Side-chain replacements in a minibinder against a TPR domain protein

The surface that the binder covers lies mainly on helices in the N-terminal part of the target, a TPR_REGION domain-containing protein from Bilateria. The binder is a helical miniprotein of 69 residues. All structures here are models, and every effect on binding is predicted from them rather than measured.

Target sequence: MPIIFKILRVAAEKCSYNGPLWNNIGMCFFSKGKYVAAISCLKKAIYLCPLDWKINFNLGLVHYAMQQYASAYHFFSSAVNLNPRSSIVYMALAVILTSLNDPINARKAYEKAILLDKNSTPQLYLNFALFEAKQGNSDKAMEYLKQFENMKRKNFILPQVCHCLKSLLSKNQNCRYSHRLNSAHVV

Starting binder: MFSDDMSDDELLEAFKEFFKEEFGEEVIEMYKEENEGLSDEEVVEEFFENFKEVFGSENLKELLKYFLE

The predicted pose of the binder on its target:
Amino acid sequence: MPIIFKILRVAAEKCSYNGPLWNNIGMCFFSKGKYVAAISCLKKAIYLCPLDWKINFNLGLVHYAMQQYASAYHFFSSAVNLNPRSSIVYMALAVILTSLNDPINARKAYEKAILLDKNSTPQLYLNFALFEAKQGNSDKAMEYLKQFENMKRKNFILPQVCHCLKSLLSKNQNCRYSHRLNSAHVV
Amino acid sequence: MFSDDMSDDELLEAFKEFFKEEFGEEVIEMYKEENEGLSDEEVVEEFFENFKEVFGSENLKELLKYFLE
Repeated sequence: MPIIFKILRVAAEKCSYNGPLWNNIGMCFFSKGKYVAAISCLKKAIYLCPLDWKINFNLGLVHYAMQQYASAYHFFSSAVNLNPRSSIVYMALAVILTSLNDPINARKAYEKAILLDKNSTPQLYLNFALFEAKQGNSDKAMEYLKQFENMKRKNFILPQVCHCLKSLLSKNQNCRYSHRLNSAHVV
Repeated sequence: MFSDDMSDDELLEAFKEFFKEEFGEEVIEMYKEENEGLSDEEVVEEFFENFKEVFGSENLKELLKYFLE
């Protein structure tokens, strides 16, 4: 084996280990709300493992939490390009497109996420219901909420969010949890 | 040198070397864009305090040993 290939293989193995390490450090900072530190660590991780869609996805999450929606869109798009069969990445893309006031493409991304969803992910249907409610499509919002509720027989994650959504869909009422609805998008 | 009884000042000096090698000036400038009015040294010290808050002094010492040794 040529020495050059051995050196490249050893470098690849070392980069692979440190990439996940930096990713985990970054996500620890993210969980503590230290977003600039999280980004700094995740950028080290992506430099070491540039083709890892999960690191791109995590960078998208941090930028989204900082309300840097254009940056979040960039990283979620990169994650889609690296793993085009991931339902969760399309859901994240849909959430960010909603934040960028692009509801046409947000709906397309939600529909793609449903098409790819092999596990009947409840959060996807809740997020899509919230999206359609924001667009004024009460019938579609109720349809997706019903699908979410059919999946809930094991656990309800956010009963207050579900109650607030039902109140919004029945009319133009003052929901005390409207801020929680806006922050209920979970990727 | 990493000893069992390193002072906070000694740990900070090791952290400054680690920061220079792993993050550098680009990270300082990015941090200043979000946190106005800080000197370069103050940015590095805030990173040091953030690392200590997340990991604790003992785990931070082990992390620094891993990257500097």

Each trial alters the binder and is compared with the parent, the best design up to that point. The first parent is the starting binder, which has no reliable placement on the target.

Trial 1. Methionine in place of Glu22, in helix 1, underperforms in silico and is not kept. The replacement trades a negative charge for a flexible nonpolar chain. Neither design docks convincingly, so no particular contact can account for the decline.

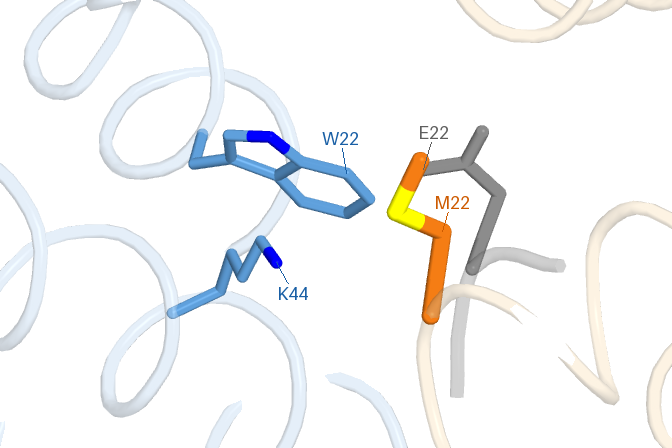
Methionine in place of binder Glu22 near target Trp22 and Lys44, with the old side chain gray, the new one orange and target residues blue. Each close-up shows one of several predicted models, with close polar atoms joined by dashes; only those that persist from model to model count as bonds in the text.

Trial 2. With isoleucine in place of Glu34, in helix 2, the design comes out behind in the prediction. A branched hydrocarbon succeeds a charged side chain, but the binding mode is uncertain with either and the cause remains open. Glu34 stays.

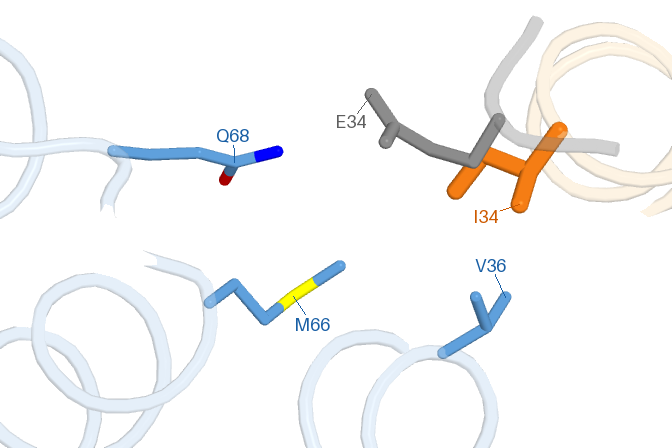
Isoleucine in place of binder Glu34, with target Val36, Met66 and Gln68.

Trial 3. Phenylalanine in place of Glu53, in helix 3, is inferior by the score. The aromatic ring adds hydrophobic surface without giving the binder a dependable position, so there are no contacts to interpret. The starting binder remains the parent.

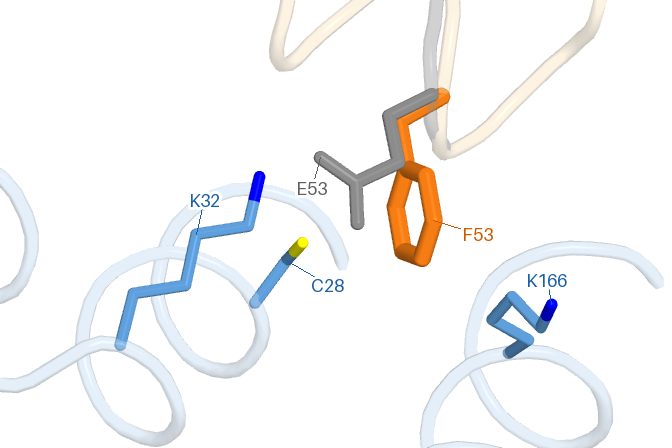
Phenylalanine in place of binder Glu53, with target Cys28, Lys32 and Lys166 and the old binder overlaid on the new pose.

Trial 4. Glutamine in place of Val27, in helix 2, leaves the prediction essentially unchanged. The longer, neutral side chain can form hydrogen bonds, yet the docking is as uncertain as before. The parent keeps its valine.

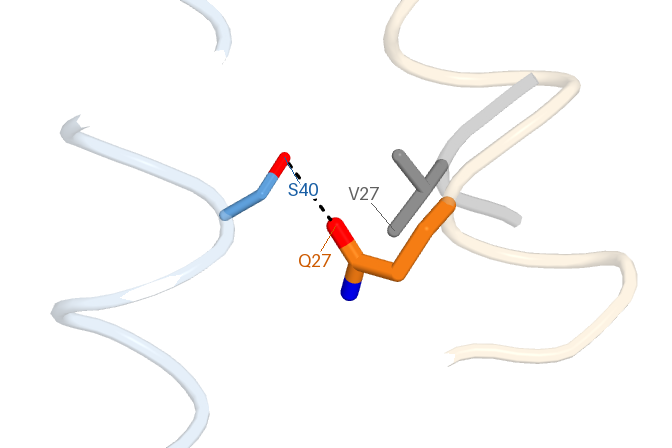
Glutamine in place of binder Val27, beside target Ser40.

Trial 5. Aspartate in place of Glu26 and methionine in place of Tyr31, both in helix 2, together outperform the parent in silico. The binder now takes up a defined position, with Met31 against target Val36 and Asp26 making no lasting contact. A pliable nonpolar chain plausibly suits the valine better than a rigid phenol does, although neither replacement is tested alone. Both pass into the new parent.

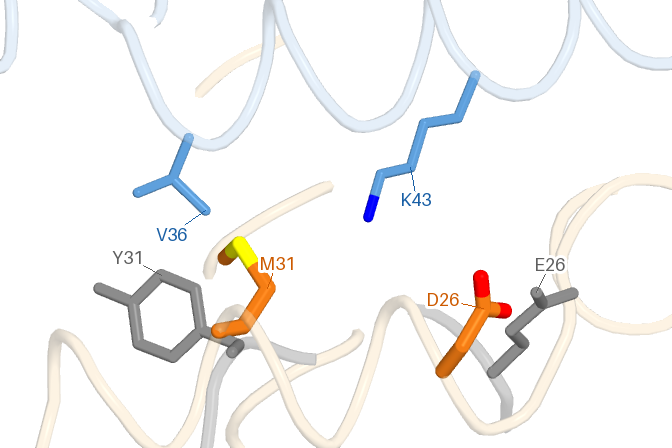
Methionine in place of binder Tyr31 and aspartate in place of Glu26, with target Val36 and Lys43.

Trial 6. Glutamine in place of Asn35, in a loop, is about level with the parent by the score. Neither amide engages the target consistently. Elsewhere, binder Asn50 comes to rest against target Lys34, with no evident benefit, and the variant is set aside.

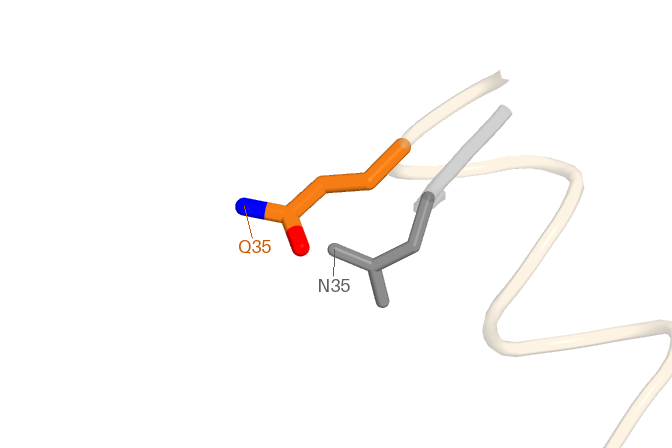
Glutamine in place of binder Asn35, with no target residue near enough to draw.

Trial 7. For valine in place of Leu63, in helix 4, the predicted effect is strongly negative. The parent's leucine lies against target Ile25, whereas the variant can no longer be placed reliably. Valine is shorter and less favorable in helices, so it may fail to reach the isoleucine or may loosen helix 4. Leu63 is retained.

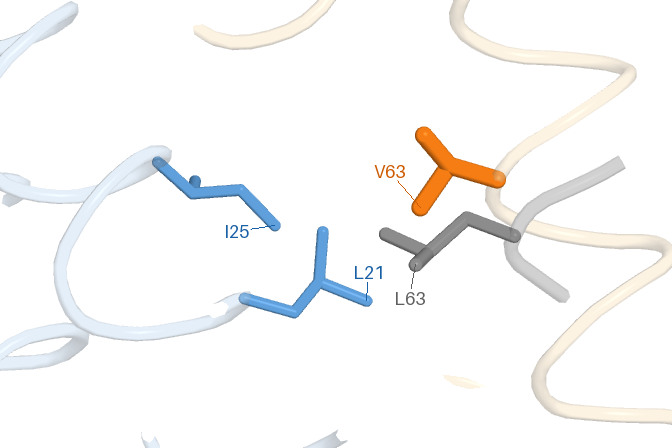
Valine in place of binder Leu63, with target Leu21 and Ile25.

Trial 8. Aspartate in place of Glu22, in helix 1, comes out behind in the prediction. In the parent, Glu22 lies against target Trp22 and Lys44, and holds the lysine through a salt bridge and a backbone hydrogen bond. Aspartate keeps the charge but is one methylene shorter, and the docking becomes uncertain. Taken with the methionine of trial 1, this suggests that both reach and charge matter, and glutamate stays.

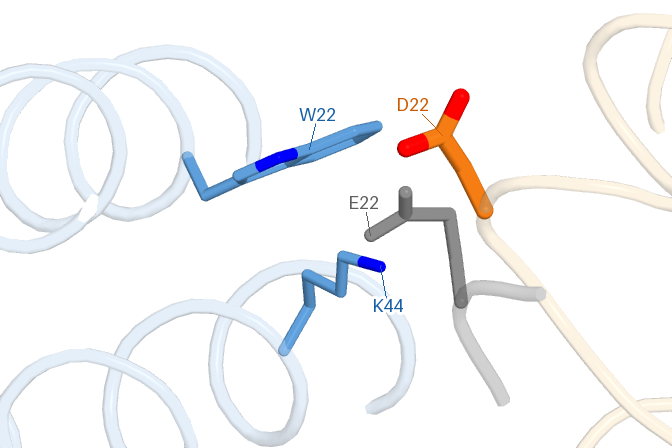
Aspartate in place of binder Glu22, with target Trp22 and Lys44.

Trial 9. Glycine in place of Leu63, phenylalanine in place of Tyr66 and arginine in place of Phe67, all in helix 4, give a design that is far inferior by the score. It has no defined binding mode and is discarded. Glycine removes the side chain that meets target Ile25. Tyr66 contacts target Asn18 and Leu21 and hydrogen-bonds to the asparagine, which a phenylalanine ring cannot do in the same way. Arginine brings a charge where Phe67 covers target Asn18, Leu21 and Trp22. Any of these could contribute.

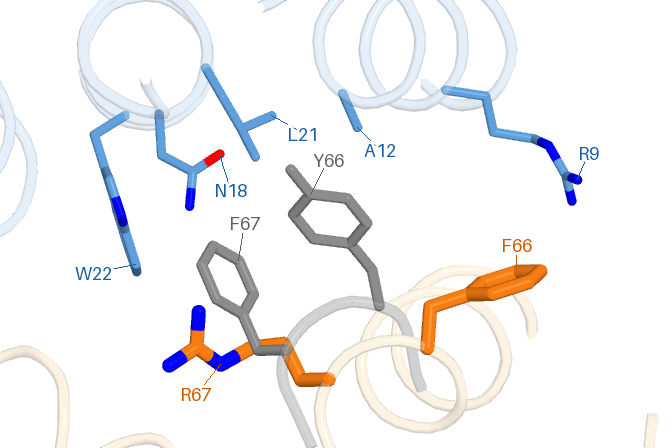
Phenylalanine in place of binder Tyr66 and arginine in place of Phe67, overlaid on the parent's pose, with target residues including Asn18, Leu21 and Trp22.

Trial 10. Isoleucine in place of Phe18 and aspartate in place of Glu22, in helix 1, combined with threonine in place of Asn59, in helix 4, underperform by a wide margin in silico. The modeled placement becomes unreliable. Phe18 and Glu22 both meet target Trp22 in the parent, while Asn59 has no persistent partner. The aspartate is already unfavorable alone, and losing the aromatic ring may compound the damage. None is kept.

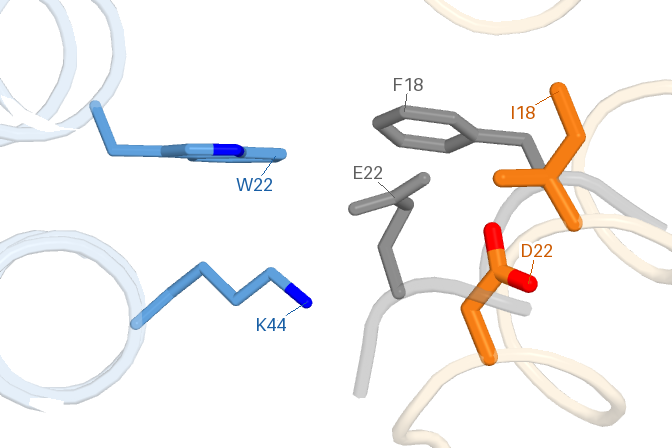
Aspartate in place of binder Glu22 and isoleucine in place of Phe18, overlaid on the parent's pose, with target Trp22 and Lys44.

Trial 11. With methionine in place of Glu53 in helix 3, and lysine in place of Asn59 and methionine in place of Phe67 in helix 4, the predicted effect is sharply negative. The variant does not settle on the target and is dropped. It gives up both the charge that pairs Glu53 with target Lys34 and the ring that covers target Asn18, Leu21 and Trp22. These losses seem likelier causes than the change at Asn59, which makes no regular contact, but the trial cannot separate them.

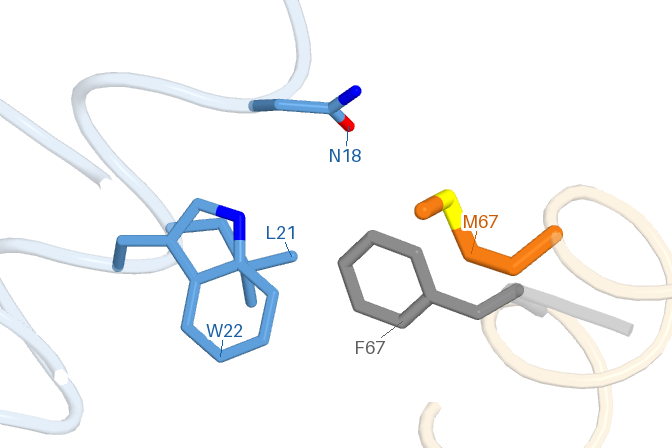
Methionine in place of binder Phe67, with target Asn18, Leu21 and Trp22.

Trial 12. Leucine in place of Met30, in helix 2, is superior by the score and joins the parent. Methionine touches target Val36, Ile39 and Ser40, while leucine keeps the nonpolar pair and leaves the serine. The gain may therefore reflect a better fit of the compact, less flexible side chain against this aliphatic patch.

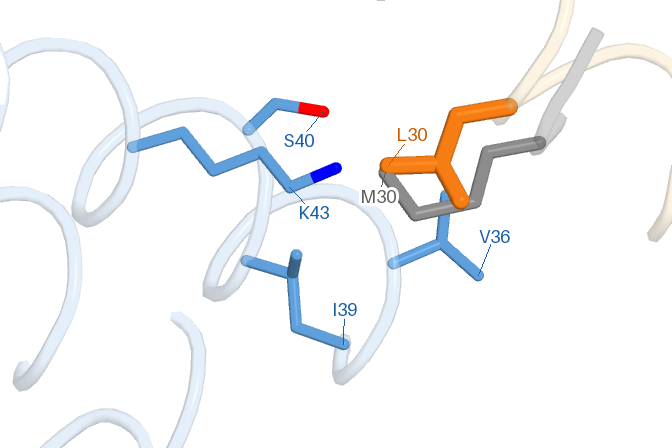
Leucine in place of binder Met30, with target Val36, Ile39, Ser40 and Lys43.

Trial 13. Aspartate in place of Glu53, in helix 3, together with isoleucine in place of Tyr66, in helix 4, comes out far behind in the prediction. No trustworthy docking remains, and the parent stands. The shorter acid may not reach target Lys34 as glutamate does. Isoleucine lacks both the hydroxyl that bonds to target Asn18 and the ring that rests on target Leu21. The share of each replacement is unknown.

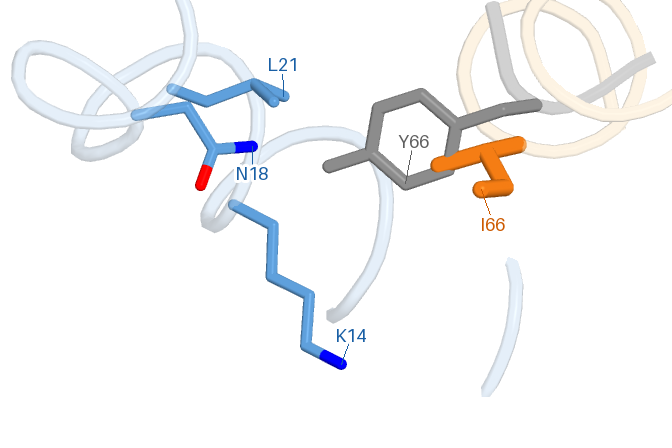
Isoleucine in place of binder Tyr66, with target Lys14, Asn18 and Leu21.

Trial 14. Aspartate in place of Val27, in helix 2, greatly outperforms the parent in silico. Valine simply rests against target Ser40. Aspartate preserves that contact, hydrogen-bonds to the serine and forms a salt bridge with target Lys43. Since glutamine here made little difference, albeit in the starting binder, a short charged side chain appears to matter more than polarity alone. Asp27 is carried forward.

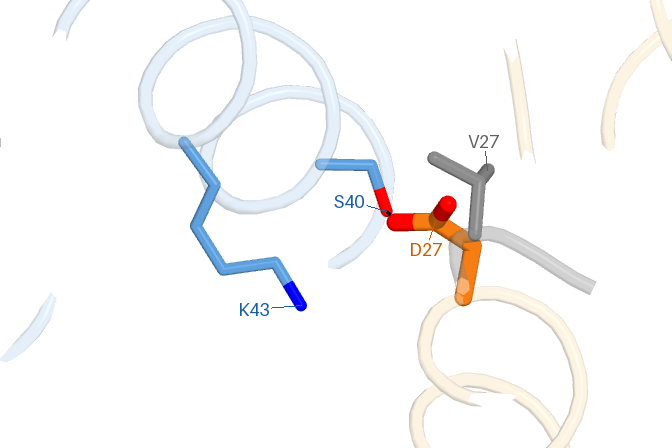
Aspartate in place of binder Val27, with target Ser40 and Lys43.

Trial 15. Serine in place of Met1, at the N-terminus, and leucine in place of Phe55, in helix 3, are jointly inferior by the score. Position 1 has no stable contact in either form. Phe55 spans target Ile25, Cys28 and Phe29, whereas leucine loses these partners and only grazes target Ile4. The smaller side chain probably underfills this hydrophobic patch, though it is not tested separately. Neither replacement is adopted.

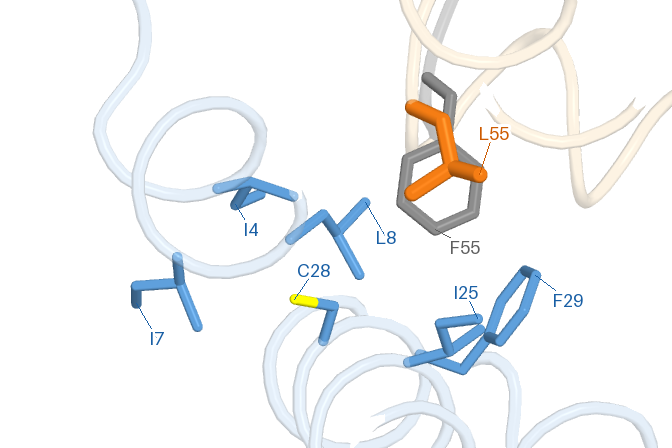
Leucine in place of binder Phe55, with target residues including Ile4, Ile25, Cys28 and Phe29.

Trial 16. Lysine in place of Glu33, in helix 2, with tyrosine in place of Phe47 and aspartate in place of Asn50, in helix 3, comes out ahead in the prediction. Tyr47 retains the phenylalanine's contacts with target Ala37 and Ser40 and adds a hydrogen bond to the serine. Asp50 lies against target Lys34, as the asparagine does, and now forms a salt bridge with it. Position 33 stays clear of the target, and binder Asp27 no longer packs against Ser40. The added polar bonds plausibly explain the gain, but none is isolated. All three replacements enter the parent.

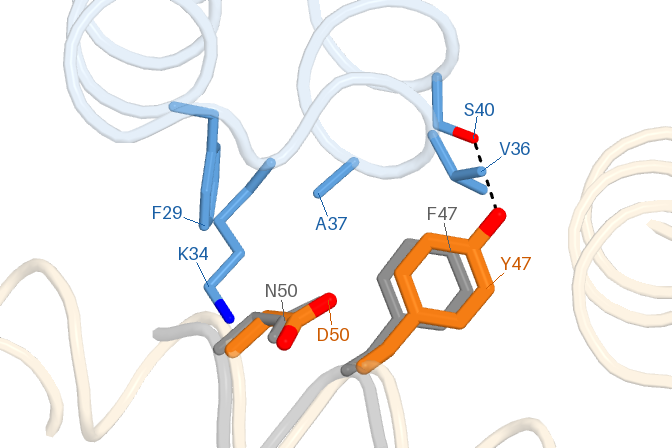
Tyrosine in place of binder Phe47 and aspartate in place of Asn50, with target residues including Lys34, Ala37 and Ser40.

Trial 17. Glutamine in place of Glu69, at the C-terminus, has no appreciable predicted effect. Neither residue holds a contact with the target, which is consistent with the charge mattering little here. The parent is unchanged.

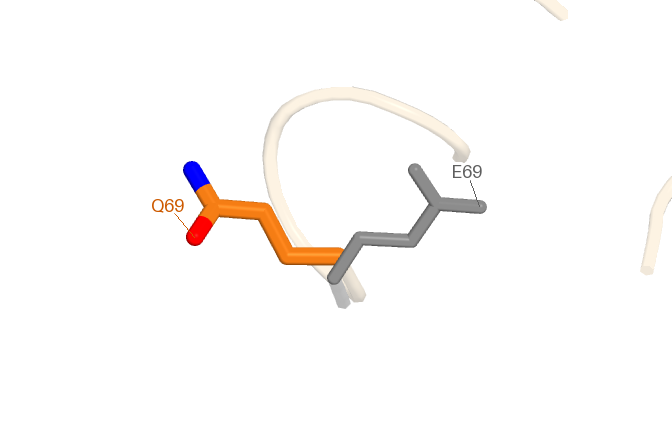
Glutamine in place of binder Glu69, with no target residue close enough to show.

The best design overall is that of trial 16, which carries Asp26, Asp27, Leu30, Met31, Lys33, Tyr47 and Asp50. It is far superior to the starting binder by the score, and its interface is modeled with confidence.

Final binder: MFSDDMSDDELLEAFKEFFKEEFGEDDIELMKKENEGLSDEEVVEEYFEDFKEVFGSENLKELLKYFLE

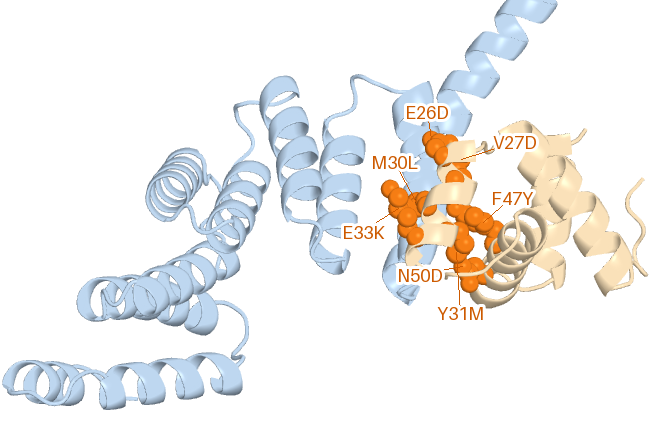
The final complex, with the target pale blue, the binder pale orange and side chains that differ from the start as orange spheres.

The predictions favor large hydrophobic side chains over the target's nonpolar surface. Binder Phe18, Phe23 and Phe67 meet target Trp22, while Phe51, Val54, Phe55 and Leu63 cover the patch formed by target Ile25, Cys28 and Phe29. Binder Tyr66 supplies a ring for target Leu21 and a hydrogen bond to target Asn18. Around target Val36 and Ile39, the favored binder residues are the nonpolar Leu30 and Met31.

The polar parts of the site favor acids and hydrogen-bonding groups. Binder Glu22 pairs with target Lys44, and Asp50 and Glu53 with target Lys34. Binder Asp27 and Tyr47 both hydrogen-bond to target Ser40, although the bridge from Asp27 to target Lys43 is not among the final model's steady contacts.

The predictions disfavor shortening Glu22 or Leu63 and substituting hydrophobic residues for Glu22, Glu34 or Glu53. Replacing the aromatic residues at binder positions 18, 55, 66 and 67 also looks unfavorable, on evidence from combined replacements only. Conservative changes at positions 35 and 69, away from the interface, offer no predicted gain.